# Tuning a nanobody against an OmpR family response regulator

The target was a DNA-binding response regulator of the OmpR family from Sphingobacteriaceae, possibly just one domain of the full protein. The site was a surface of helices, loops and strand, with hydrophobic side chains set among charged ones. Every structure and binding outcome here was computed, and none was measured in an assay.

Target sequence: MKRILVIEDDQDIADIVEYALTEKYMVQTQTDNNLILNSIENFTPDLIMLDNQLGQKNAPEIIKQIKSVDAYKNIPFVLFSGHHDIKRIAIEIDADAYLAKPFSLVDLYSCIDLVLTDCA

Starting nanobody, 125 residues: QVQLQESGGGTVQPGGSLKLSCSAAPETFSSFYIVGWFRQAPGQEREFVAGIDLDDGDTYYADSVKGRFTISRDNAMNAVYLQMNSVKAEDTAVYYCAAIKKEDYLYGFRGYRYWGQGTQVTVSS

A model of the two together, with the target as the first chain:
């Protein structure tokens, strides 16, 4: 069973995404930006879902931090973001997929399945 | 099966200029929404350099290259260029062209799915 780490500082959104995904995947959420690397080490995810806005940090900073660790640099990412951010982020960052908020459950599962298949 | 191909790499002295080119086949760049240039130096993570939105022509640059590099598009030649001016030793890297197709953009299902093989740029005296 594939392991999905969801990095999202809004607990309500994190809970909704976790609930939606646990039918098919093992899921862990992380809402504290300071504990992201600890969560990756302990959970060993196959894919990371990352909200673009995480308190004072943004997705490029967090991705840079994760990719600085050789063991983690090949973990695929799905970025989920609000409408205004996704264009700039798509241009500047090499995420494996982007999911614009608001998104349907069908789009969520299709996106994750595509990334896990393409990156396997 | 879109293939991206970079050209124009080589050795250049500090302060000099070099122009990189990216072409696409069999499709033209009209099938793409975003083209970006990335670079990777030995032992470093691949990093964004410059990007262009092919619908509105807006351009985007990493802070480290602003004012020195220019990304542009030539529809007649079906090419995207990276003009590198005032080059520095830290610009030494393999440069990659990458693209996002229009069909992959609109609801965030795919990132850069098309990558070239890379072209080496070496800045040395």
């Amino acid at each position: 069973m594939k392991r999905i780490l969801v990095i999202e500082d809004d607990q309500d959104i994190a809970d909704i995404v976790e609930y939606a995904l646990t039918e098919k995947y093992m899921v862990q959420t992380q809402t504290d930006n300071n504990l992201i690397l600890n969560s990756i080490e302990n959970f060993t995810p196959d894919l990371i879902m990352l909200d673009n806005q995480l308190g004072q940090k943004n997705a490029p900073e967090i991705i840079k931090q994760i990719k600085s660790v050789d063991a983690y640099k090949n973990i695929p990412f799905v970025l989920f973001s609000g409408h205004h951010d996704i264009k700039r982020i798509a241009i500047e960052i090499d995420a494996d997929a982007y999911l614009a908020k608001p998104f349907s459950l069908v789009d969520l599962y299709s996106c994750i399945d595509l990334v896990l298949t393409d990156c396997a | 099966q879109v293939q991206l191909q970079e050209s124009g790499g080589g050795t250049v002295q500090p302060g000099g200029s070099l122009k990189l080119s990216c072409s696409a086949a069999p499709e033209t760049f009209s099938s793409f929404y975003i083209v970006g240039w990335f670079r990777q130096a030995p032992g470093q993570e691949r990093e964004f350099v410059a990007g262009i939105d092919l619908d509105d022509g807006d351009t985007y640059y990493a802070d480290s290259v602003k004012g020195r590099f220019t990304i542009s598009r030539d529809n007649a030649m079906n090419a995207v260029y990276l003009q590198m001016n005032s080059v520095k030793a830290e610009d030494t890297a393999v440069y990659y062209c990458a693209a996002i197709k229009k069909e992959d953009y609109l609801y965030g299902f795919r990132g850069y799915r098309y990558w070239g093989q890379g072209t080496q740029v070496t800045v040395s005296s």

Residues are numbered sequentially along each chain, without an antibody numbering scheme. In the starting model, the binder's Ile34, Phe48, Tyr60 and Tyr112 gathered around the target's Ile91. Binder Asp53 and Arg110 formed salt bridges with target Lys87 and Asp118, respectively. Each mutant was made from, and compared with, the best design so far, called the template.

1. Should the binder carry I34Y, the prediction ran, its affinity would fall steeply. Ile34, in CDR1, had rested against the target's Ile91, and with tyrosine there the complex could not be modelled reliably. The larger ring may have been too bulky for an already crowded spot.

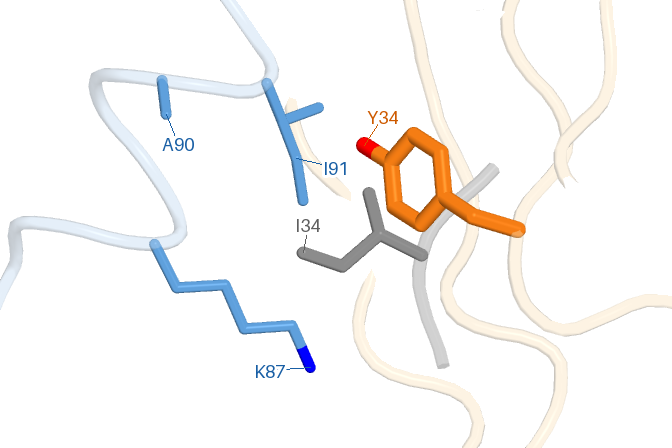
I34Y near target Lys87, Ala90 and Ile91, with the old side chain gray, the new one orange and target residues blue. These views use one predicted model apiece and draw its polar contacts as dashes; the text goes by what most predictions agree on, which may be fewer bonds.

2. Mutant Y112R, assessed against the target, showed a loss in predicted affinity. Tyr112, in CDR3, had leaned on target Ile91 and hydrogen-bonded to its backbone. The arginine mutant had no dependable binding mode. A flexible, charged chain was probably a poor substitute for a ring beside this hydrophobic residue.

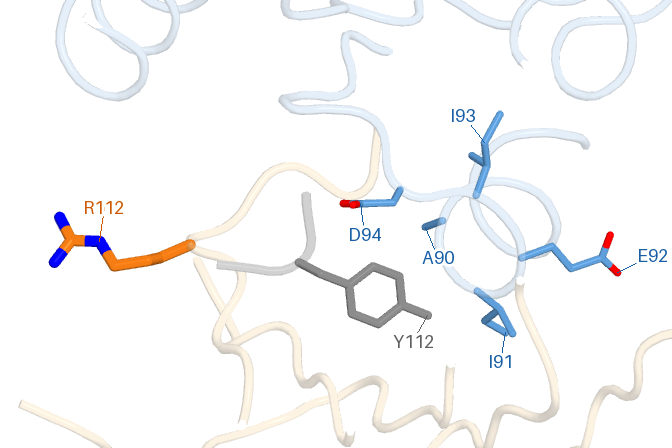
Y112R laid onto the template's pose, with target Ala90, Ile91, Glu92, Ile93 and Asp94.

3. Y112V was evaluated for its effect on binding, and the computed call was strongly unfavorable. Again, no trustworthy pose emerged. Valine is hydrophobic but short, and likely could not cover target Ile91 as the ring had.

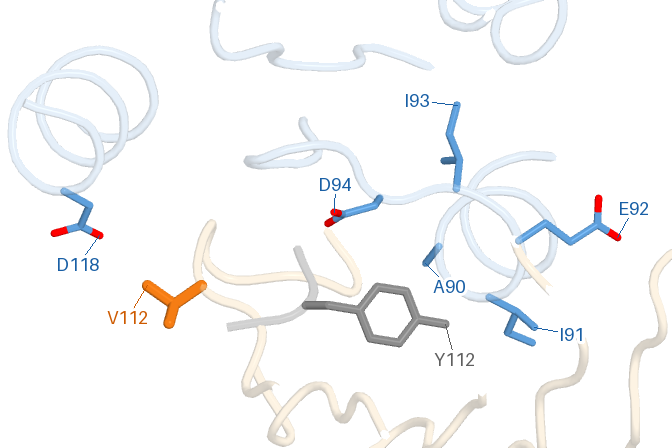
Y112V laid onto the template's pose, with target Ala90, Ile91, Glu92, Ile93, Asp94 and Asp118.

4. With Y60H, the binder's affinity was expected to drop sharply. Tyr60, in CDR2, had also lain against target Ile91, and the mutant's placement was uncertain. Histidine's smaller, more polar ring presumably offered too little hydrophobic surface.

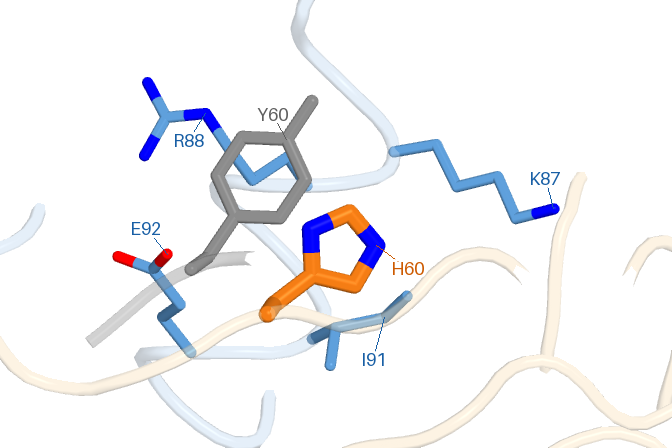
Y60H beside target Lys87, Arg88, Ile91 and Glu92.

5. Mutant Y112F showed a gain in predicted affinity and became the template. Removing the hydroxyl cost the hydrogen bond to the backbone of target Ile91. The ring still contacted that residue, however, and now also met target Asp94, with which it gained a backbone-mediated hydrogen bond. The ring, rather than the hydroxyl, appeared to be what mattered.

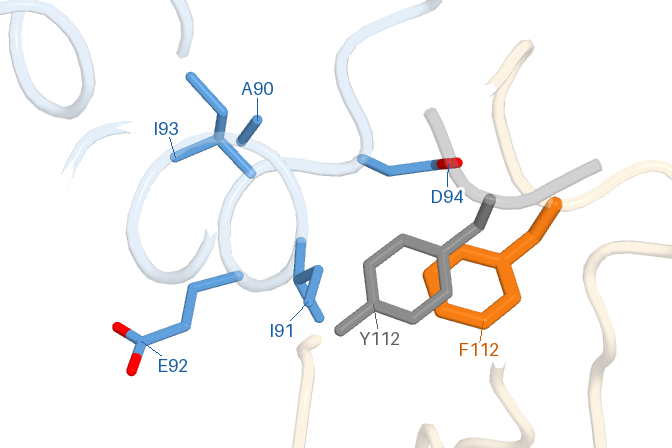
Y112F with target Ala90, Ile91, Glu92, Ile93 and Asp94.

6. For F112M, the computed verdict was heavily unfavorable. Methionine kept the hydrogen bond to target Asp94 but lost the ring's close fit against Ile91 and Asp94. A new hydrogen bond from binder Tyr105 to target Tyr98 did not make up the difference. A flexible chain apparently could not replace a flat aromatic face.

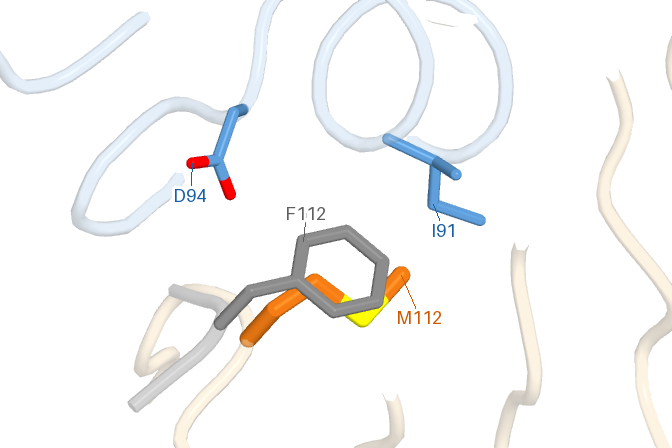
F112M next to target Ile91 and Asp94.

7. Given F112L, the binder was predicted to lose much of its affinity. Where phenylalanine had engaged target Ile91 and Asp94, leucine left the model without a credible pose. Taken with valine and methionine, this suggested that hydrophobicity alone was not enough here.

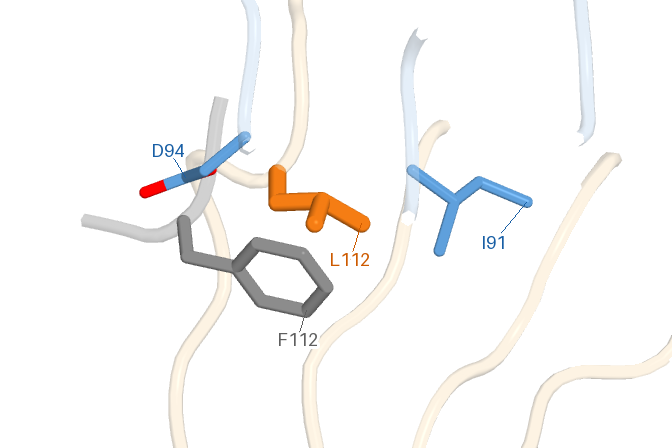
F112L next to target Ile91 and Asp94.

8. Mutant G108R came out with lower predicted affinity. Gly108, in CDR3, had only grazed target Tyr98, and arginine merely brushed target Asp107, forming no salt bridge. The loop may have given up glycine's backbone freedom for little in return.

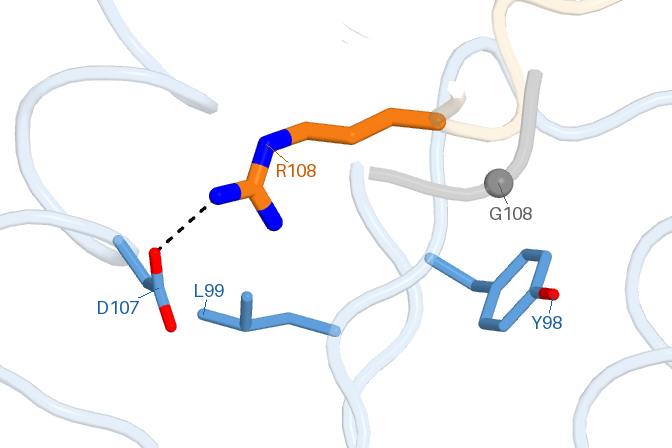
G108R near target Tyr98, Leu99 and Asp107.

9. Y33M was judged unfavorable for predicted binding. Tyr33, in CDR1, had hydrogen-bonded to target Lys87, whereas methionine made no lasting contact with the target. The missing bond was one possible cause, though the contacts alone could not establish that.

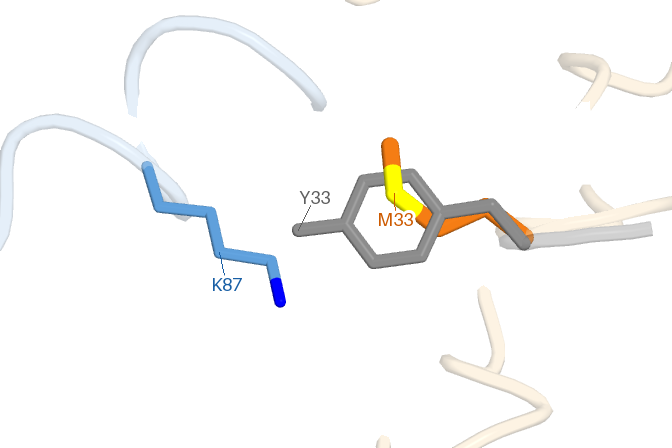
Y33M and target Lys87.

10. With R110I, the binder's affinity was predicted to rise, and this mutant became the template. In the previous template, Arg110 of CDR3 had hydrogen-bonded to the backbone of target Leu114. Isoleucine instead nestled among target Ala90, Ile91, Asp96, Ala97 and Tyr98, with its main chain hydrogen-bonded to that of Asp96. This largely nonpolar patch seemed to suit a branched hydrophobic side chain. The pose also shifted. Binder Glu45 gained contact and a salt bridge with target Lys73, and binder Phe48 replaced Phe38 against target Asp94. Binder Ile34 and Phe109 parted from target Ile91 and Ala90, respectively.

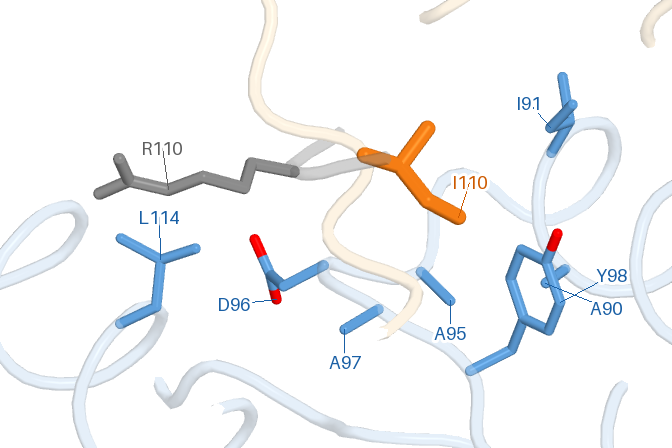
R110I among target Ala90, Ile91, Ala95, Asp96, Ala97, Tyr98 and Leu114.

11. Mutant I110V registered a loss in computed affinity. Valine kept the main-chain bond to target Asp96 and still touched Ile91, Ala97 and Tyr98, but no longer fitted against Ala90 or Asp96. Binder Ile34 and Phe38 regained their earlier contacts, and Gly111 formed a main-chain bond to target Asp96. Meanwhile, binder Phe48 left target Asp94, and binder Lys66 lost its salt bridge with target Glu92. One carbon shorter, valine probably underfilled the patch.

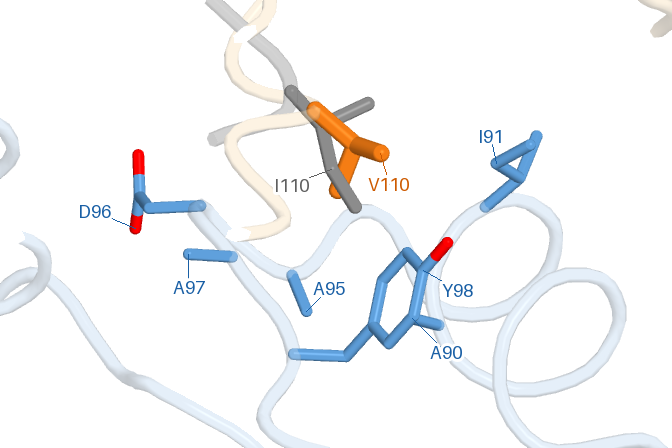
I110V among target Ala90, Ile91, Ala95, Asp96, Ala97 and Tyr98.

12. The computed call on Y60L was strongly unfavorable. In this template, binder Tyr60 spanned target Arg88, Ile91 and Glu92, and the leucine mutant could not be placed with confidence. A broad ring can lie across both an isoleucine and the carbon stems of charged neighbors, which leucine likely could not do.

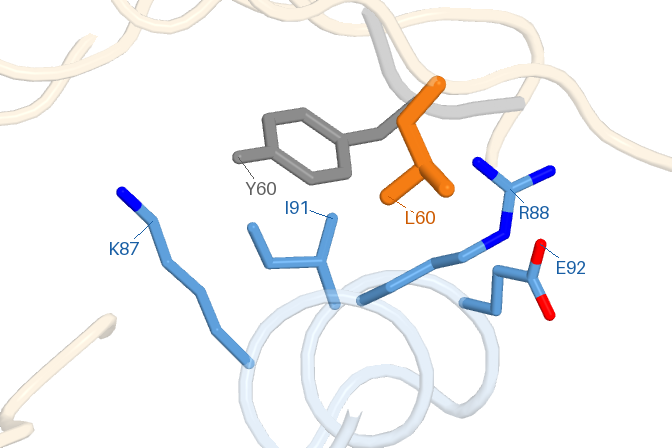
Y60L beside target Lys87, Arg88, Ile91 and Glu92.

13. Carrying Y33L, the binder was expected to gain affinity, and it became the template. Like methionine earlier, leucine gave up the hydrogen bond to target Lys87 and made no persistent target contact. That bond was therefore dispensable in this template, and the contacts did not explain why the two mutations fared differently. They were made on different templates, which may have mattered.

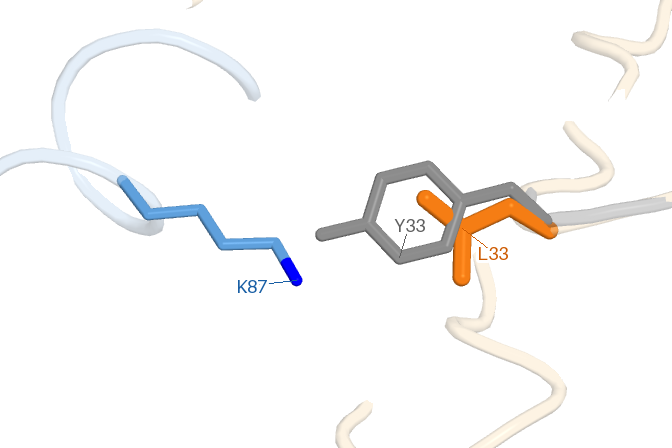
Y33L and target Lys87.

14. Mutant Y60K showed a large loss in predicted affinity. No reliable complex was found without the ring that had covered target Arg88, Ile91 and Glu92. Lysine might in principle pair with Glu92, but it is narrow and would bring positive charge near the target's Lys87 and Arg88.

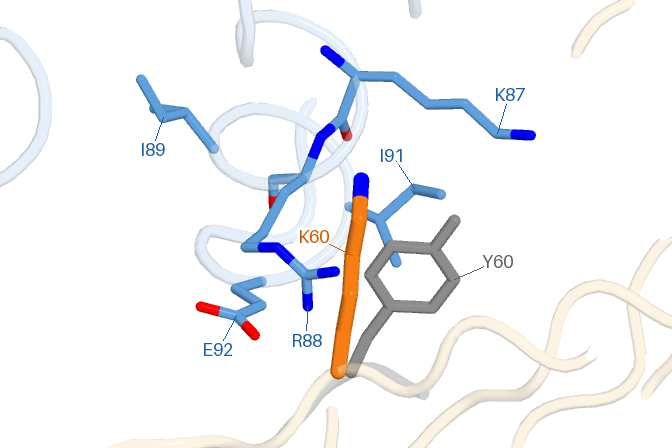
Y60K laid onto the template's pose, with target Lys87, Arg88, Ile89, Ile91 and Glu92.

15. T59Q was computed to be about neutral for binding, and the template stayed as it was. Threonine and glutamine at this CDR2 position both made a backbone hydrogen bond with target Arg88. A bond of that kind need not depend on the binder's side chain, which may explain the tolerance.

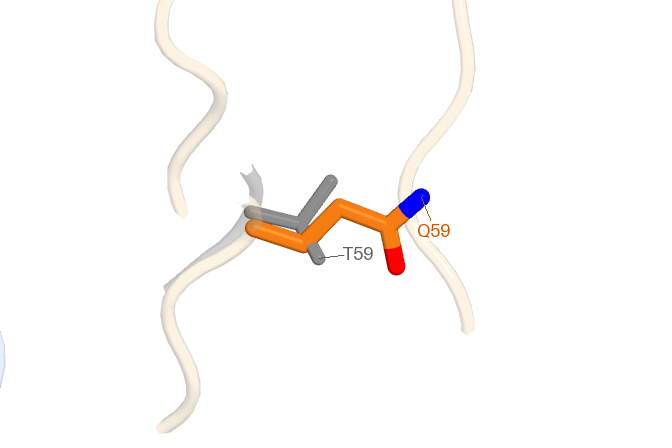
T59Q, with no target residue close enough to be drawn.

16. Should the binder carry R113I, its affinity was predicted to fall a long way. Arg113, in CDR3, had formed a salt bridge with target Asp118, while isoleucine found no stable partner. The same swap had helped at position 110, but this arginine faced a carboxylate, where its reach and charge were probably needed.

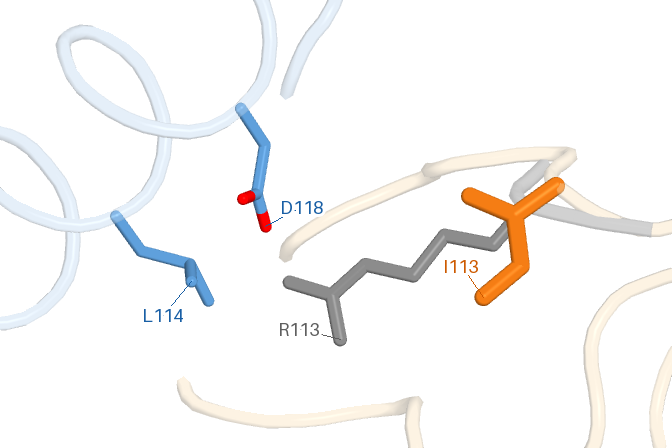
R113I near target Leu114 and Asp118.

17. Mutant Y60V came out far lower in predicted affinity. Tyrosine's contacts with target Arg88, Ile91 and Glu92 again gave way to an uncertain pose. Valine was the smallest replacement tried here, and its result fitted the inference that the position needed a large ring.

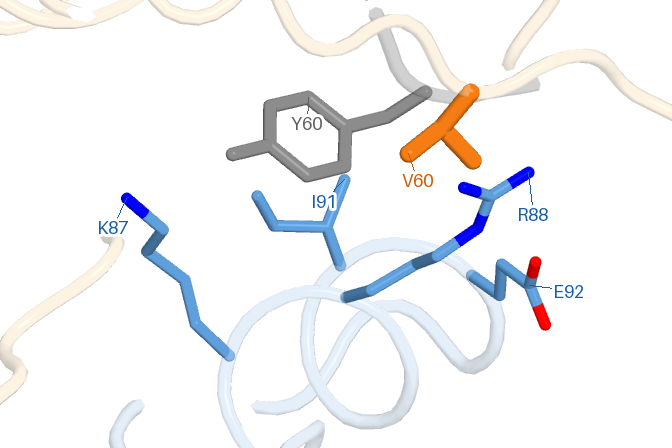
Y60V beside target Lys87, Arg88, Ile91 and Glu92.

18. G108I was evaluated, and the predicted effect on binding was unfavorable. Binder Gly108 had by now formed a main-chain hydrogen bond with target Tyr98. Isoleucine lost it and settled against target Asp107, Ser110 and Cys111 as the pose shifted. Binder Ile34 and Phe38 returned to their earlier partners and Phe109 met target Tyr98, but binder Glu45 let go of target Lys73, and Phe48 of target Asp94. As with arginine, a large side chain seemed to disturb a loop position suited to glycine.

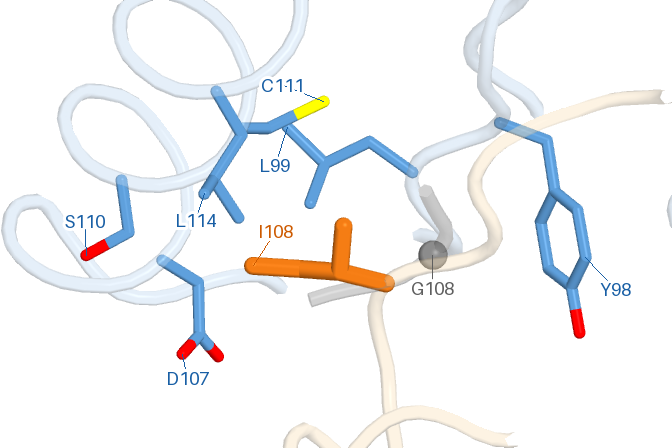
G108I near target Tyr98, Leu99, Asp107, Ser110, Cys111 and Leu114.

The best design was the template from mutant 13, carrying Y33L+R110I+Y112F. Its predicted binding was far better than that of the starting nanobody, although the modelled interface was only moderately confident.

Final sequence: QVQLQESGGGTVQPGGSLKLSCSAAPETFSSFLIVGWFRQAPGQEREFVAGIDLDDGDTYYADSVKGRFTISRDNAMNAVYLQMNSVKAEDTAVYYCAAIKKEDYLYGFIGFRYWGQGTQVTVSS

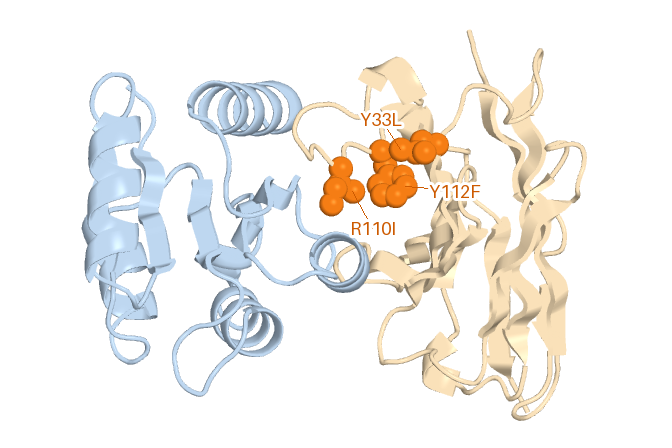
The whole final complex, with the target pale blue, the binder pale orange and the side chains that differ from the start as orange spheres.

For this target, the predictions favored hydrophobic cover around Ile91, supplied by the binder's Phe48, Tyr60 and Ile110. Position 60 did best with tyrosine, and position 110 with a branched hydrophobic side chain long enough to reach target Ala90. Phenylalanine was preferred at 112 and leucine at 33, though neither was among the final model's contacts. Further along CDR3, Gly108 paired its main chain with target Tyr98, while Tyr105, Tyr107 and Phe109 covered that tyrosine and the helix from Asp107 to Asp118.

Around this core, the predictions favored complementary charges: binder Glu45 with target Lys73, Asp53 with Lys87, Lys66 with Glu92, and Arg113 with Asp118. Only the last pair was probed directly by mutation. Position 59 tolerated glutamine. The changes to avoid, by these predictions, were giving up the ring at 112, replacing Tyr60 with a smaller or charged residue, shortening Ile110, removing the charge at 113, and adding bulk at 34 or 108.